# Reading a minibinder's interface with a HigB toxin

The target was a type II toxin-antitoxin system HigB family toxin from a Poribacteria bacterium.

Target sequence: MHITGRNVLNKFAQKHPNDRSALNRWYNLMRQGIFTSFADLRKIFPYVNQIKVRKSRFNQPPKDEIWTVFNIGGNNVRLIASIQYAANEQRVTIDQILTHAEYDKGRWKE

Starting minibinder: QSYLEKLSDDYGVTKEEFKELMKMLEKIRGVKKISSKEAYKQLKKYFEKASEEVEKKGVISISKARNLALEETQKEAEKQ

Co-folded model of the target and the binder:
Amino acid sequence: MHITGRNVLNKFAQKHPNDRSALNRWYNLMRQGIFTSFADLRKIFPYVNQIKVRKSRFNQPPKDEIWTVFNIGGNNVRLIASIQYAANEQRVTIDQILTHAEYDKGRWKE
Amino acid sequence: QSYLEKLSDDYGVTKEEFKELMKMLEKIRGVKKISSKEAYKQLKKYFEKASEEVEKKGVISISKARNLALEETQKEAEKQ
């Protein structure tokens, strides 16, 4: 898949050097992978989940979006992304990368 | 590689949002047409500033940074 938001990954890895190897593994698997559905994604990432998030883009009303949450480095890191599975798009957009503690606080939903 | 693709890759900017940003920059600069290179140079500064402001609130978020950058660019265009 094409990966958008690599600056978020790089910033998190700088602040959390112990998670760099696991994040690089995630990056390589996504970069090299072709995933046509969430079911295909779970074959490689068995603990990946989907959540519904109510979000708005600039000058648009809020709507429900499906965001994908990856567990990275066991339970240490949560990577939150949106995924375009269509054959002519094949894109993962990293929105946020959080520690387990930050994810549990729930402020990332705001 | 196009400048739209660079903003899409870094911040998830849509084609529609890019067209709006180009119109806003034309207002800010007082010109009928701005080059893609000059537009990108200015937009990169706006998006980096917005990203820093969102990060100060304890969250590194592409969607929040993008929305803030579009809002602040619109406000600047409206001053003209």

Every structure and binding outcome described here was predicted by computation, and none was measured.

## The Phe58 loop and the Lys11 helix

The first candidate changed binder Gln74 to Trp in helix 4, where the glutamine lay against target Phe58. The predicted interface became neither stronger nor weaker. Tryptophan rested on the same ring, apparently gaining nothing from its size, so the starting design remained the baseline, the best design so far and the parent of the next candidate.

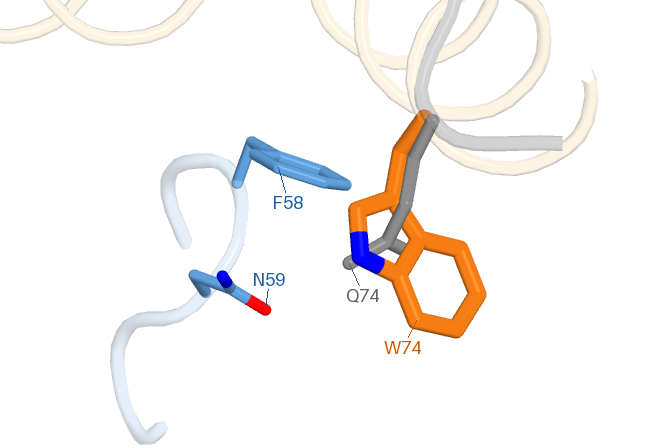
Gln74 to Trp near target Phe58 and Asn59, with the old side chain gray, the new one orange and target residues blue. Here and below, any dashes link polar atoms that lie close in one sampled model; the description keeps to bonds found in a majority of the models.

In binder helix 2, Glu20 to Val replaced a residue that only grazed target Phe58 and Asn59. The target was predicted to be bound about as well as by the baseline. The shorter valine made no lasting contact, suggesting that the glutamate had contributed little.

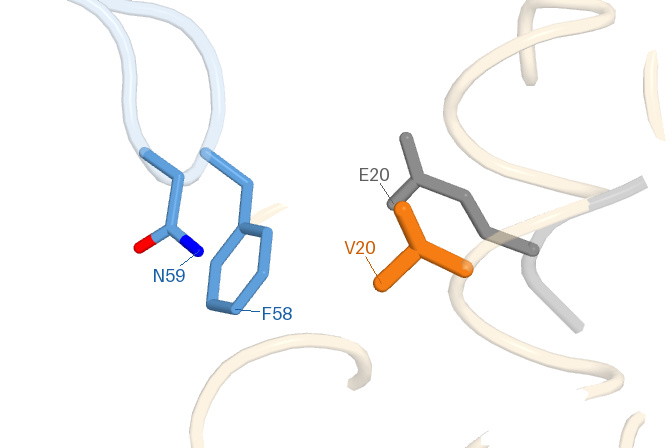
Glu20 to Val beside target Phe58 and Asn59.

Glu55 to Trp, in binder helix 3, came with Ser61 to Asn in the following loop. The glutamate had formed salt bridges with target Lys11 and Lys15, while the serine hydrogen-bonded to target Asp95 and touched Gln96. Modelled engagement remained steady. Trp55 leaned on target Lys11 and Asn61 on Gln96, and new contacts from binder residues 9 to 11 to target Arg6 and Asn7 may have offset the lost polar bonds. Neither replacement was kept.

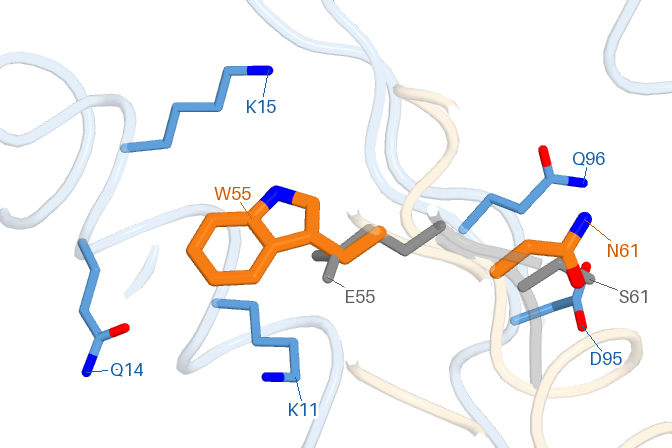
Glu55 to Trp and Ser61 to Asn with target Lys11, Lys15, Asp95 and Gln96.

## The surface around Gly5, Val8 and Asp95

Ile62 to Leu altered a residue in binder helix 4 that sat against target Gly5 and Val8 and bonded to Asp95 through its backbone. The predicted complex was far more stable, and this candidate became the baseline. Leucine kept the packing and the backbone-to-backbone bond and also pressed against Asp95, while binder Val59 gained contact with target Leu98 and Glu102. Leucine branches one carbon farther from the backbone than isoleucine, which plausibly eased the fit where the two chains ran close together.

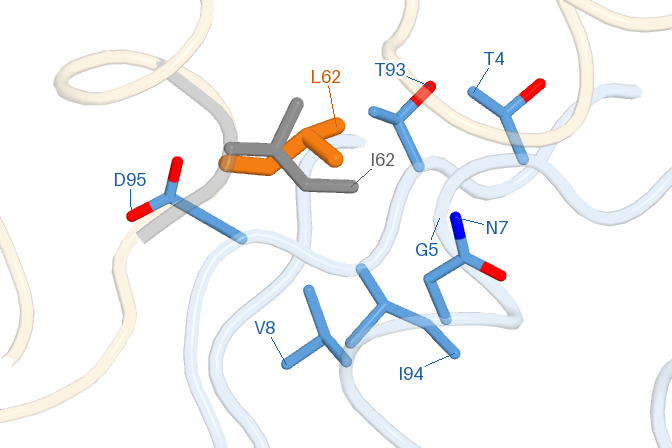
Ile62 to Leu among target Gly5, Val8, Ile94 and Asp95.

In binder helix 1, Ser8 to Met lengthened a side chain that had brushed target Thr4 and Arg91. The computed effect on binding was neutral, and serine stayed. Methionine found no steady partner. Binder Asp9 gained a salt bridge to target Arg91 but lost its backbone bond to Gly5, perhaps an even trade.

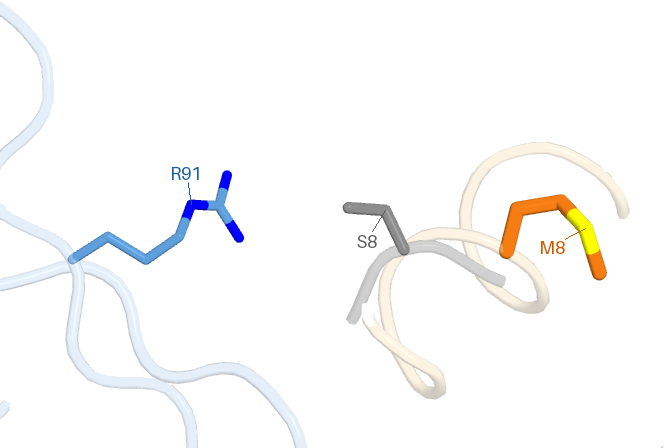
Ser8 to Met near target Arg91.

Tyr11 to Asn and Ile60 to Leu changed two binder loops. The tyrosine had scarcely reached target Asn7, and the isoleucine lay on target Val8 and Lys11. The predicted interface became stronger, and both replacements entered the baseline. Asn11 hydrogen-bonded to target Asn7, Leu60 kept the isoleucine's partners, and binder Asp9 and Asp10 added backbone bonds to target Arg6 and Asn7. Closer backbone pairing may have helped, but neither replacement could be credited alone.

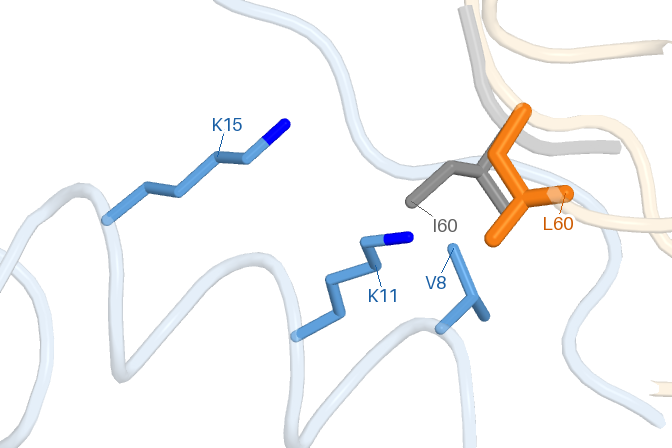
Ile60 to Leu against target Val8, Lys11 and Lys15.

## The loop from Ser56 to Asn59

Asn67 to Met, in binder helix 4, removed an amide that hydrogen-bonded to the backbone of target Ser56 and Phe58 and touched Arg57. The target was predicted to be bound worse than by the baseline. Methionine lay against all three residues but made neither bond. Hydrophobic contact seemed a poor substitute where the target's backbone offered polar partners.

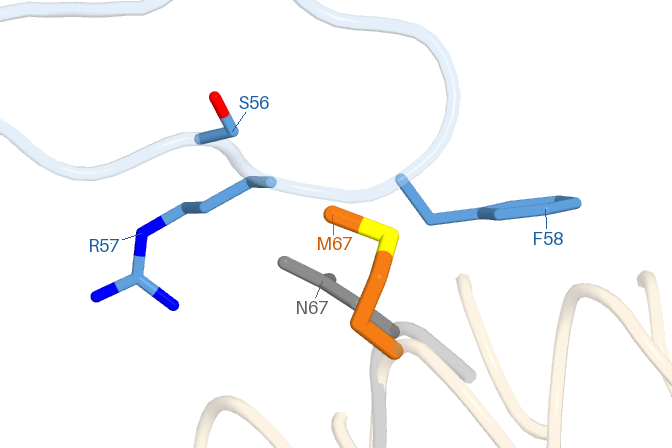
Asn67 to Met alongside target Ser56, Arg57 and Phe58.

The next candidate combined Glu20 to Phe with Gln74 to Ser. The glutamate had skimmed target Phe58 and Asn59, and the glutamine rested on Phe58. Predicted engagement held level, leaving the baseline unchanged. Phe20 now met the target ring, but Ser74 hardly reached it and binder Met24 lost it, so packing appeared to have been merely redistributed.

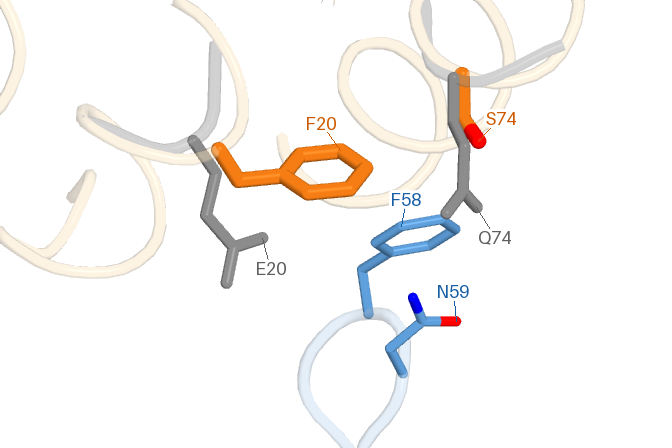
Glu20 to Phe and Gln74 to Ser around target Phe58 and Asn59.

Gln74 to Lys put a positive charge in place of the same glutamine on target Phe58. The modelled complex was about as stable as the baseline. Lysine still touched the ring, probably through its hydrocarbon stem, which would leave the charged tip in water.

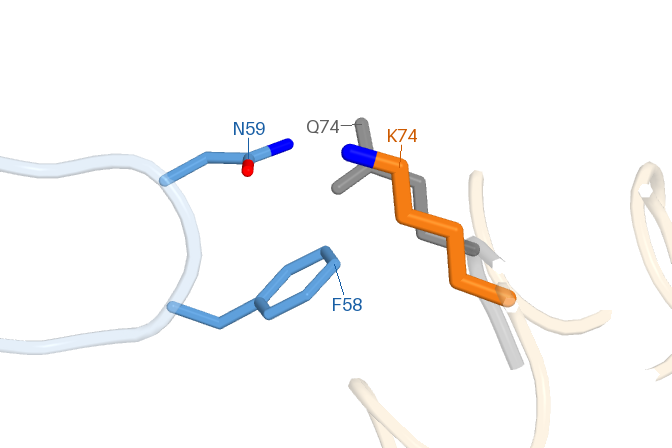
Gln74 to Lys next to target Phe58 and Asn59.

## The target's first strand and helix

Gly12 to Ser and Leu60 to Met were made together in the binder's loops. The glycine had no lasting target contact in the baseline, whereas the leucine touched target Val8 and Lys11. The predicted effect on binding was strongly negative. The binder could not be placed reliably, so no new contacts could be read. Glycine permits backbone angles that serine disfavors, making loop strain one possibility, but the methionine could also have been responsible.

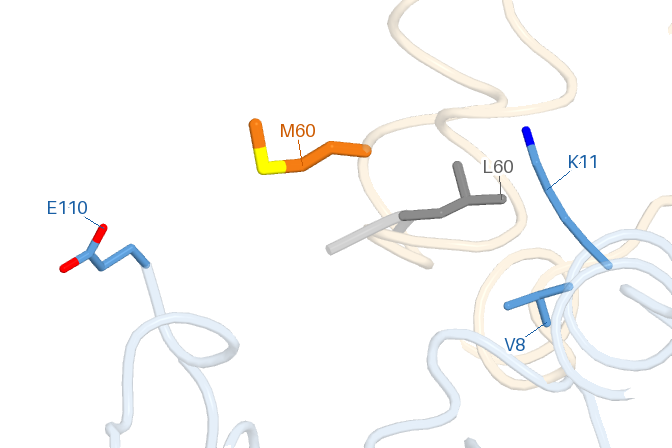
Leu60 to Met, laid onto the earlier design's pose, with target Val8, Lys11 and Glu110.

Asp9 to Glu came with Ser61 to Phe. The aspartate, in binder helix 1, had hydrogen-bonded to target His2, paired with the backbone of Gly5 and Arg6, and formed a salt bridge with Arg6. The serine had bonded to target Asp95 and touched Gln96. The predicted interface became far weaker, with no dependable bound arrangement. A longer acid may have misaligned the polar network, or phenylalanine, bulky and lacking a hydroxyl, may have fitted poorly beside Asp95.

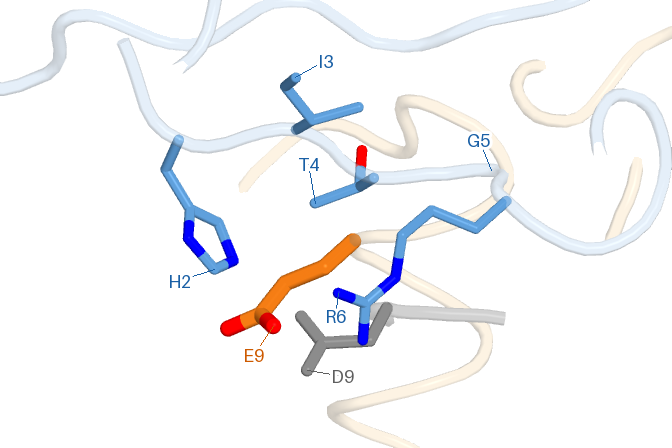
Asp9 to Glu, overlaid on the earlier design's pose, beside target His2, Gly5 and Arg6.

## Helix 4 against Phe58

Leu70 to Lys and Glu71 to Trp replaced neighbors in binder helix 4 that both lay on target Phe58. The target was predicted to be held about as well as by the baseline, which was retained. Both new side chains touched the ring, binder Met24 left it, and binder Gln74 gained a hydrogen bond to target Asn59, so gains and losses may have balanced.

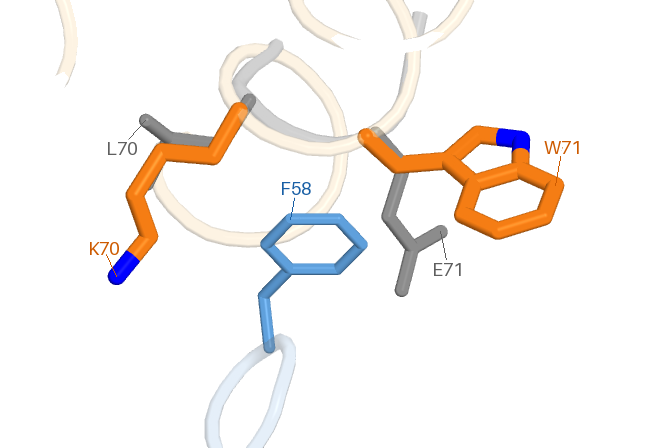
Leu70 to Lys and Glu71 to Trp at target Phe58.

Leu70 to Lys was then made alone, again removing the leucine from target Phe58. Modelled engagement faded sharply. Lysine still touched the ring, while binder Ser63 gained a bond to target Lys55 and binder Leu62 lost one to Asp95. These shifts hardly explained so large a drop. A charge beside the ring may have been costly, and Trp71 had apparently compensated in the preceding candidate.

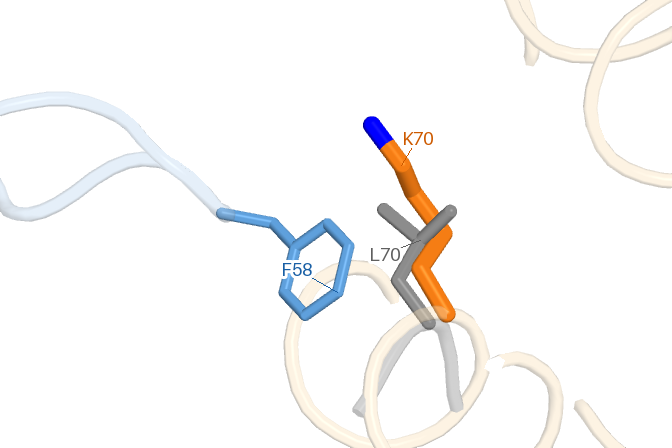
Leu70 to Lys at target Phe58.

Leu70 to Asp brought the opposite charge to the leucine's contact with target Phe58. The predicted complex was far less stable, and no trustworthy placement emerged. Aspartate holds its charge near the backbone and offers little nonpolar surface, which likely suited this aromatic neighbor poorly.

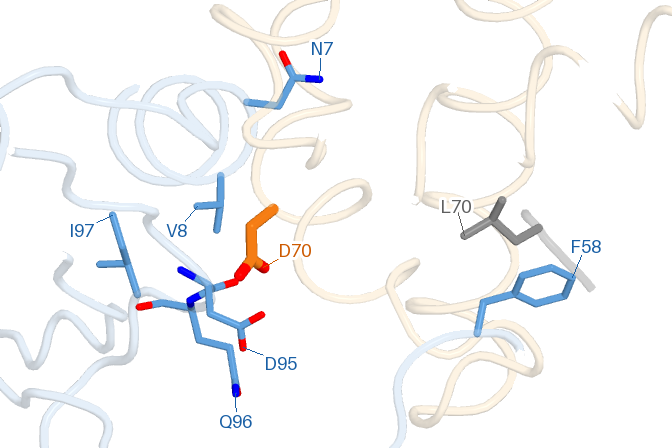
Leu70 to Asp, laid onto the earlier design's pose, with target residues including Val8, Phe58 and Asp95.

Leu70 to Ala was paired with Asn11 to His, altering both the packing on target Phe58 and the hydrogen bond to target Asn7. The computed effect on binding was neutral, and neither was kept. Alanine still reached the ring, histidine touched Asn7 without the bond, and binder Ser51 bonded to Asn7 as binder Asp10 lost contacts there. Unless histidine masked a loss, position 70 tolerated shrinking better than it tolerated charge.

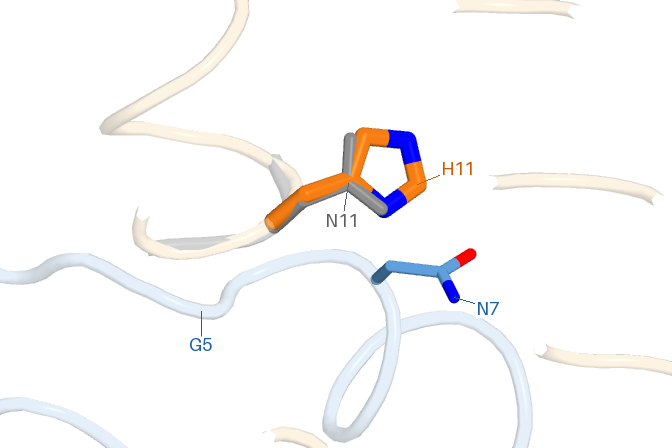
Asn11 to His near target Gly5 and Asn7.

## From His2 and Asn7 across to Asp95

Asn11 to Asp and Leu62 to Glu introduced two acids into the binder. The asparagine had bonded to target Asn7, and the leucine had lain on target Gly5 and Val8 with its backbone bonded to Asp95. The predicted interface became far weaker, and the binder had no reliable position. Burying glutamate near Val8 and the acidic Asp95 was a plausible cause, though Asp11 could have contributed.

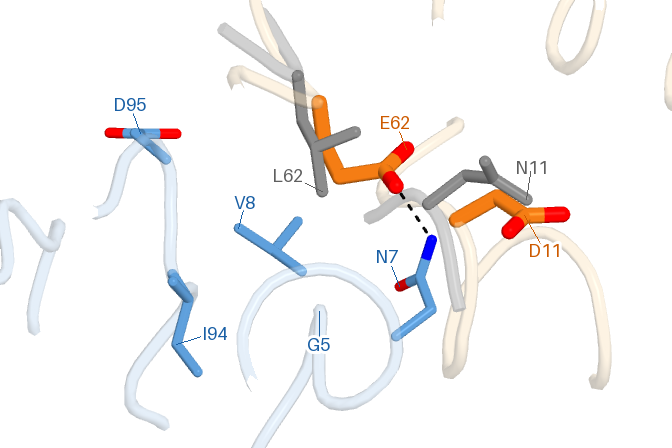
Asn11 to Asp and Leu62 to Glu among target Gly5, Asn7, Val8 and Asp95.

Asp9 to Gln removed the binder's acid from target His2 and Arg6, while Gln74 to Tyr changed a contact with target Phe58. The target was predicted to be bound less well than by the baseline. Gln9 kept the backbone bonds to target Gly5 and Arg6, but lost His2 and exchanged the salt bridge for a hydrogen bond. Tyr74 and binder Asn67 packed against Phe58 as binder Met24 left it. Since position 74 had tolerated other replacements, losing Asp9 was the likelier cause.

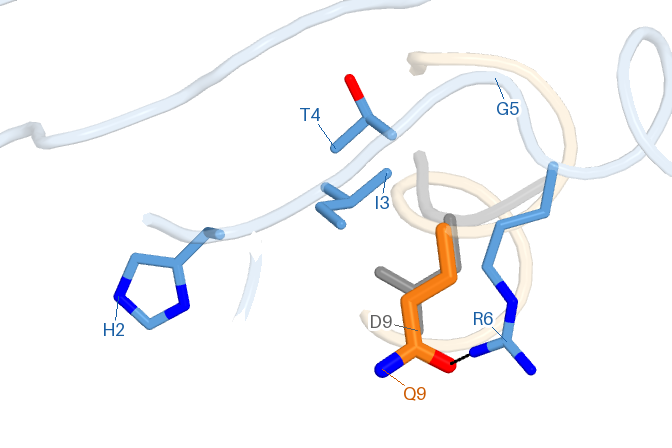
Asp9 to Gln beside target His2, Gly5 and Arg6.

Asn11 to Met took away the binder loop's amide that bonded to target Asn7. Predicted engagement intensified, and methionine joined the baseline. It made no steady target contact itself. Binder Asp9 gained packing on target His2 and a salt bridge to Arg91, while backbone bonds to target Arg6 and Asn7 disappeared. The loop may have settled differently, but the contacts did not clearly explain the gain.

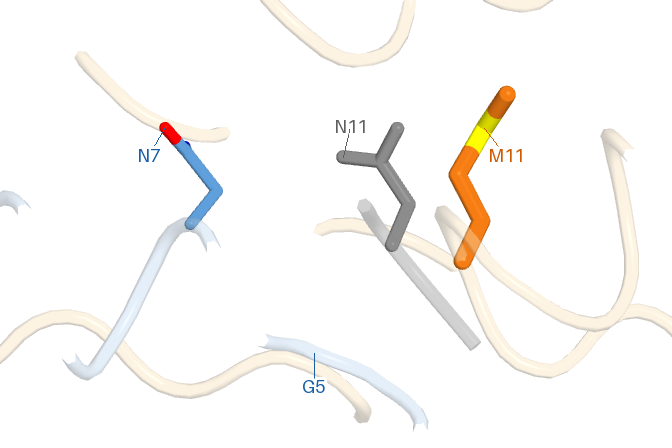
Asn11 to Met near target Gly5 and Asn7.

Leu62 to Val shortened the binder side chain lying on target Gly5, Val8 and Asp95. The modelled complex was less stable, so leucine stayed. Valine kept Val8 and Asp95 but no longer reached Gly5, and binder Asp9 lost its packing on target His2. Like isoleucine, valine branches next to the backbone, supporting the inference that leucine's shape mattered.

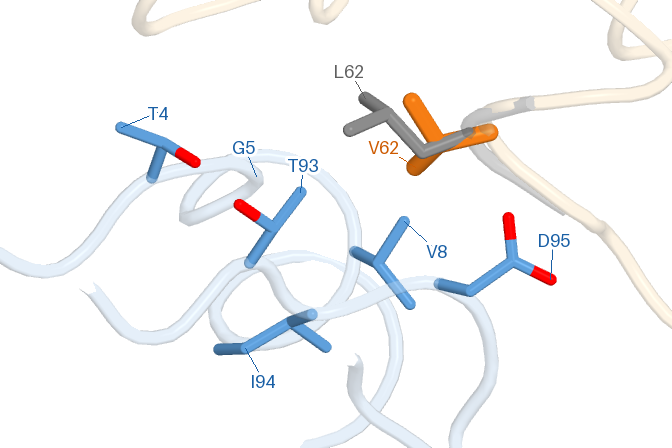
Leu62 to Val among target Gly5, Val8 and Asp95.

## The whole interface

The best design came from the Asn11 to Met candidate. Relative to the start it carried Tyr11 to Met, Ile60 to Leu and Ile62 to Leu, and it was predicted to bind far better, with a confidently modelled interface.

Final sequence: QSYLEKLSDDMGVTKEEFKELMKMLEKIRGVKKISSKEAYKQLKKYFEKASEEVEKKGVLSLSKARNLALEETQKEAEKQ

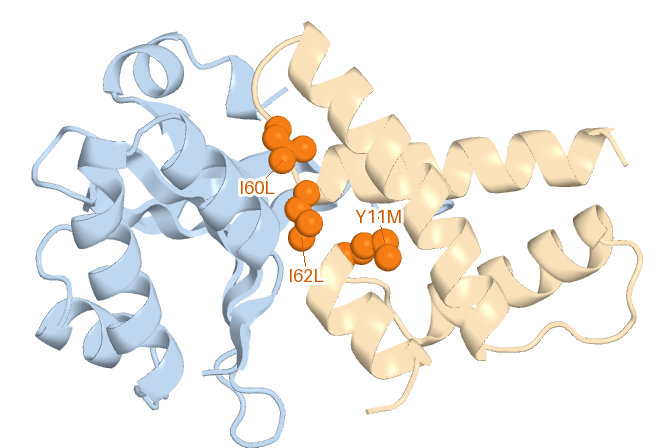
The final complex, with the target pale blue, the binder pale orange and side chains that differ from the start as orange spheres.

The predictions most clearly favored leucine at binder position 62, fitted against target Gly5, Val8 and Asp95. Around it, binder Ser61 and Ser63 hydrogen-bonded to Asp95, while Val59 and Leu60 supplied nonpolar contact, though none of these was tested alone. They also favored asparagine at 67 for the backbone of target Ser56 and Phe58, probably aspartate at 9 for target His2 and a nearby arginine, and methionine at 11 for seemingly indirect reasons.

Against target Phe58, the predictions favored an uncharged, nonpolar residue at binder position 70, while positions 20 and 74 were permissive and extra aromatic bulk brought no net gain over the baseline. They argued against introducing a charge alone at 70, branching next to the backbone at 62, and trading the hydrogen bonds at 67 for hydrophobic contact. The pairs Ser12 with Met60, Glu9 with Phe61, and Asp11 with Glu62 were also strongly disfavored, although each member's share remained unresolved.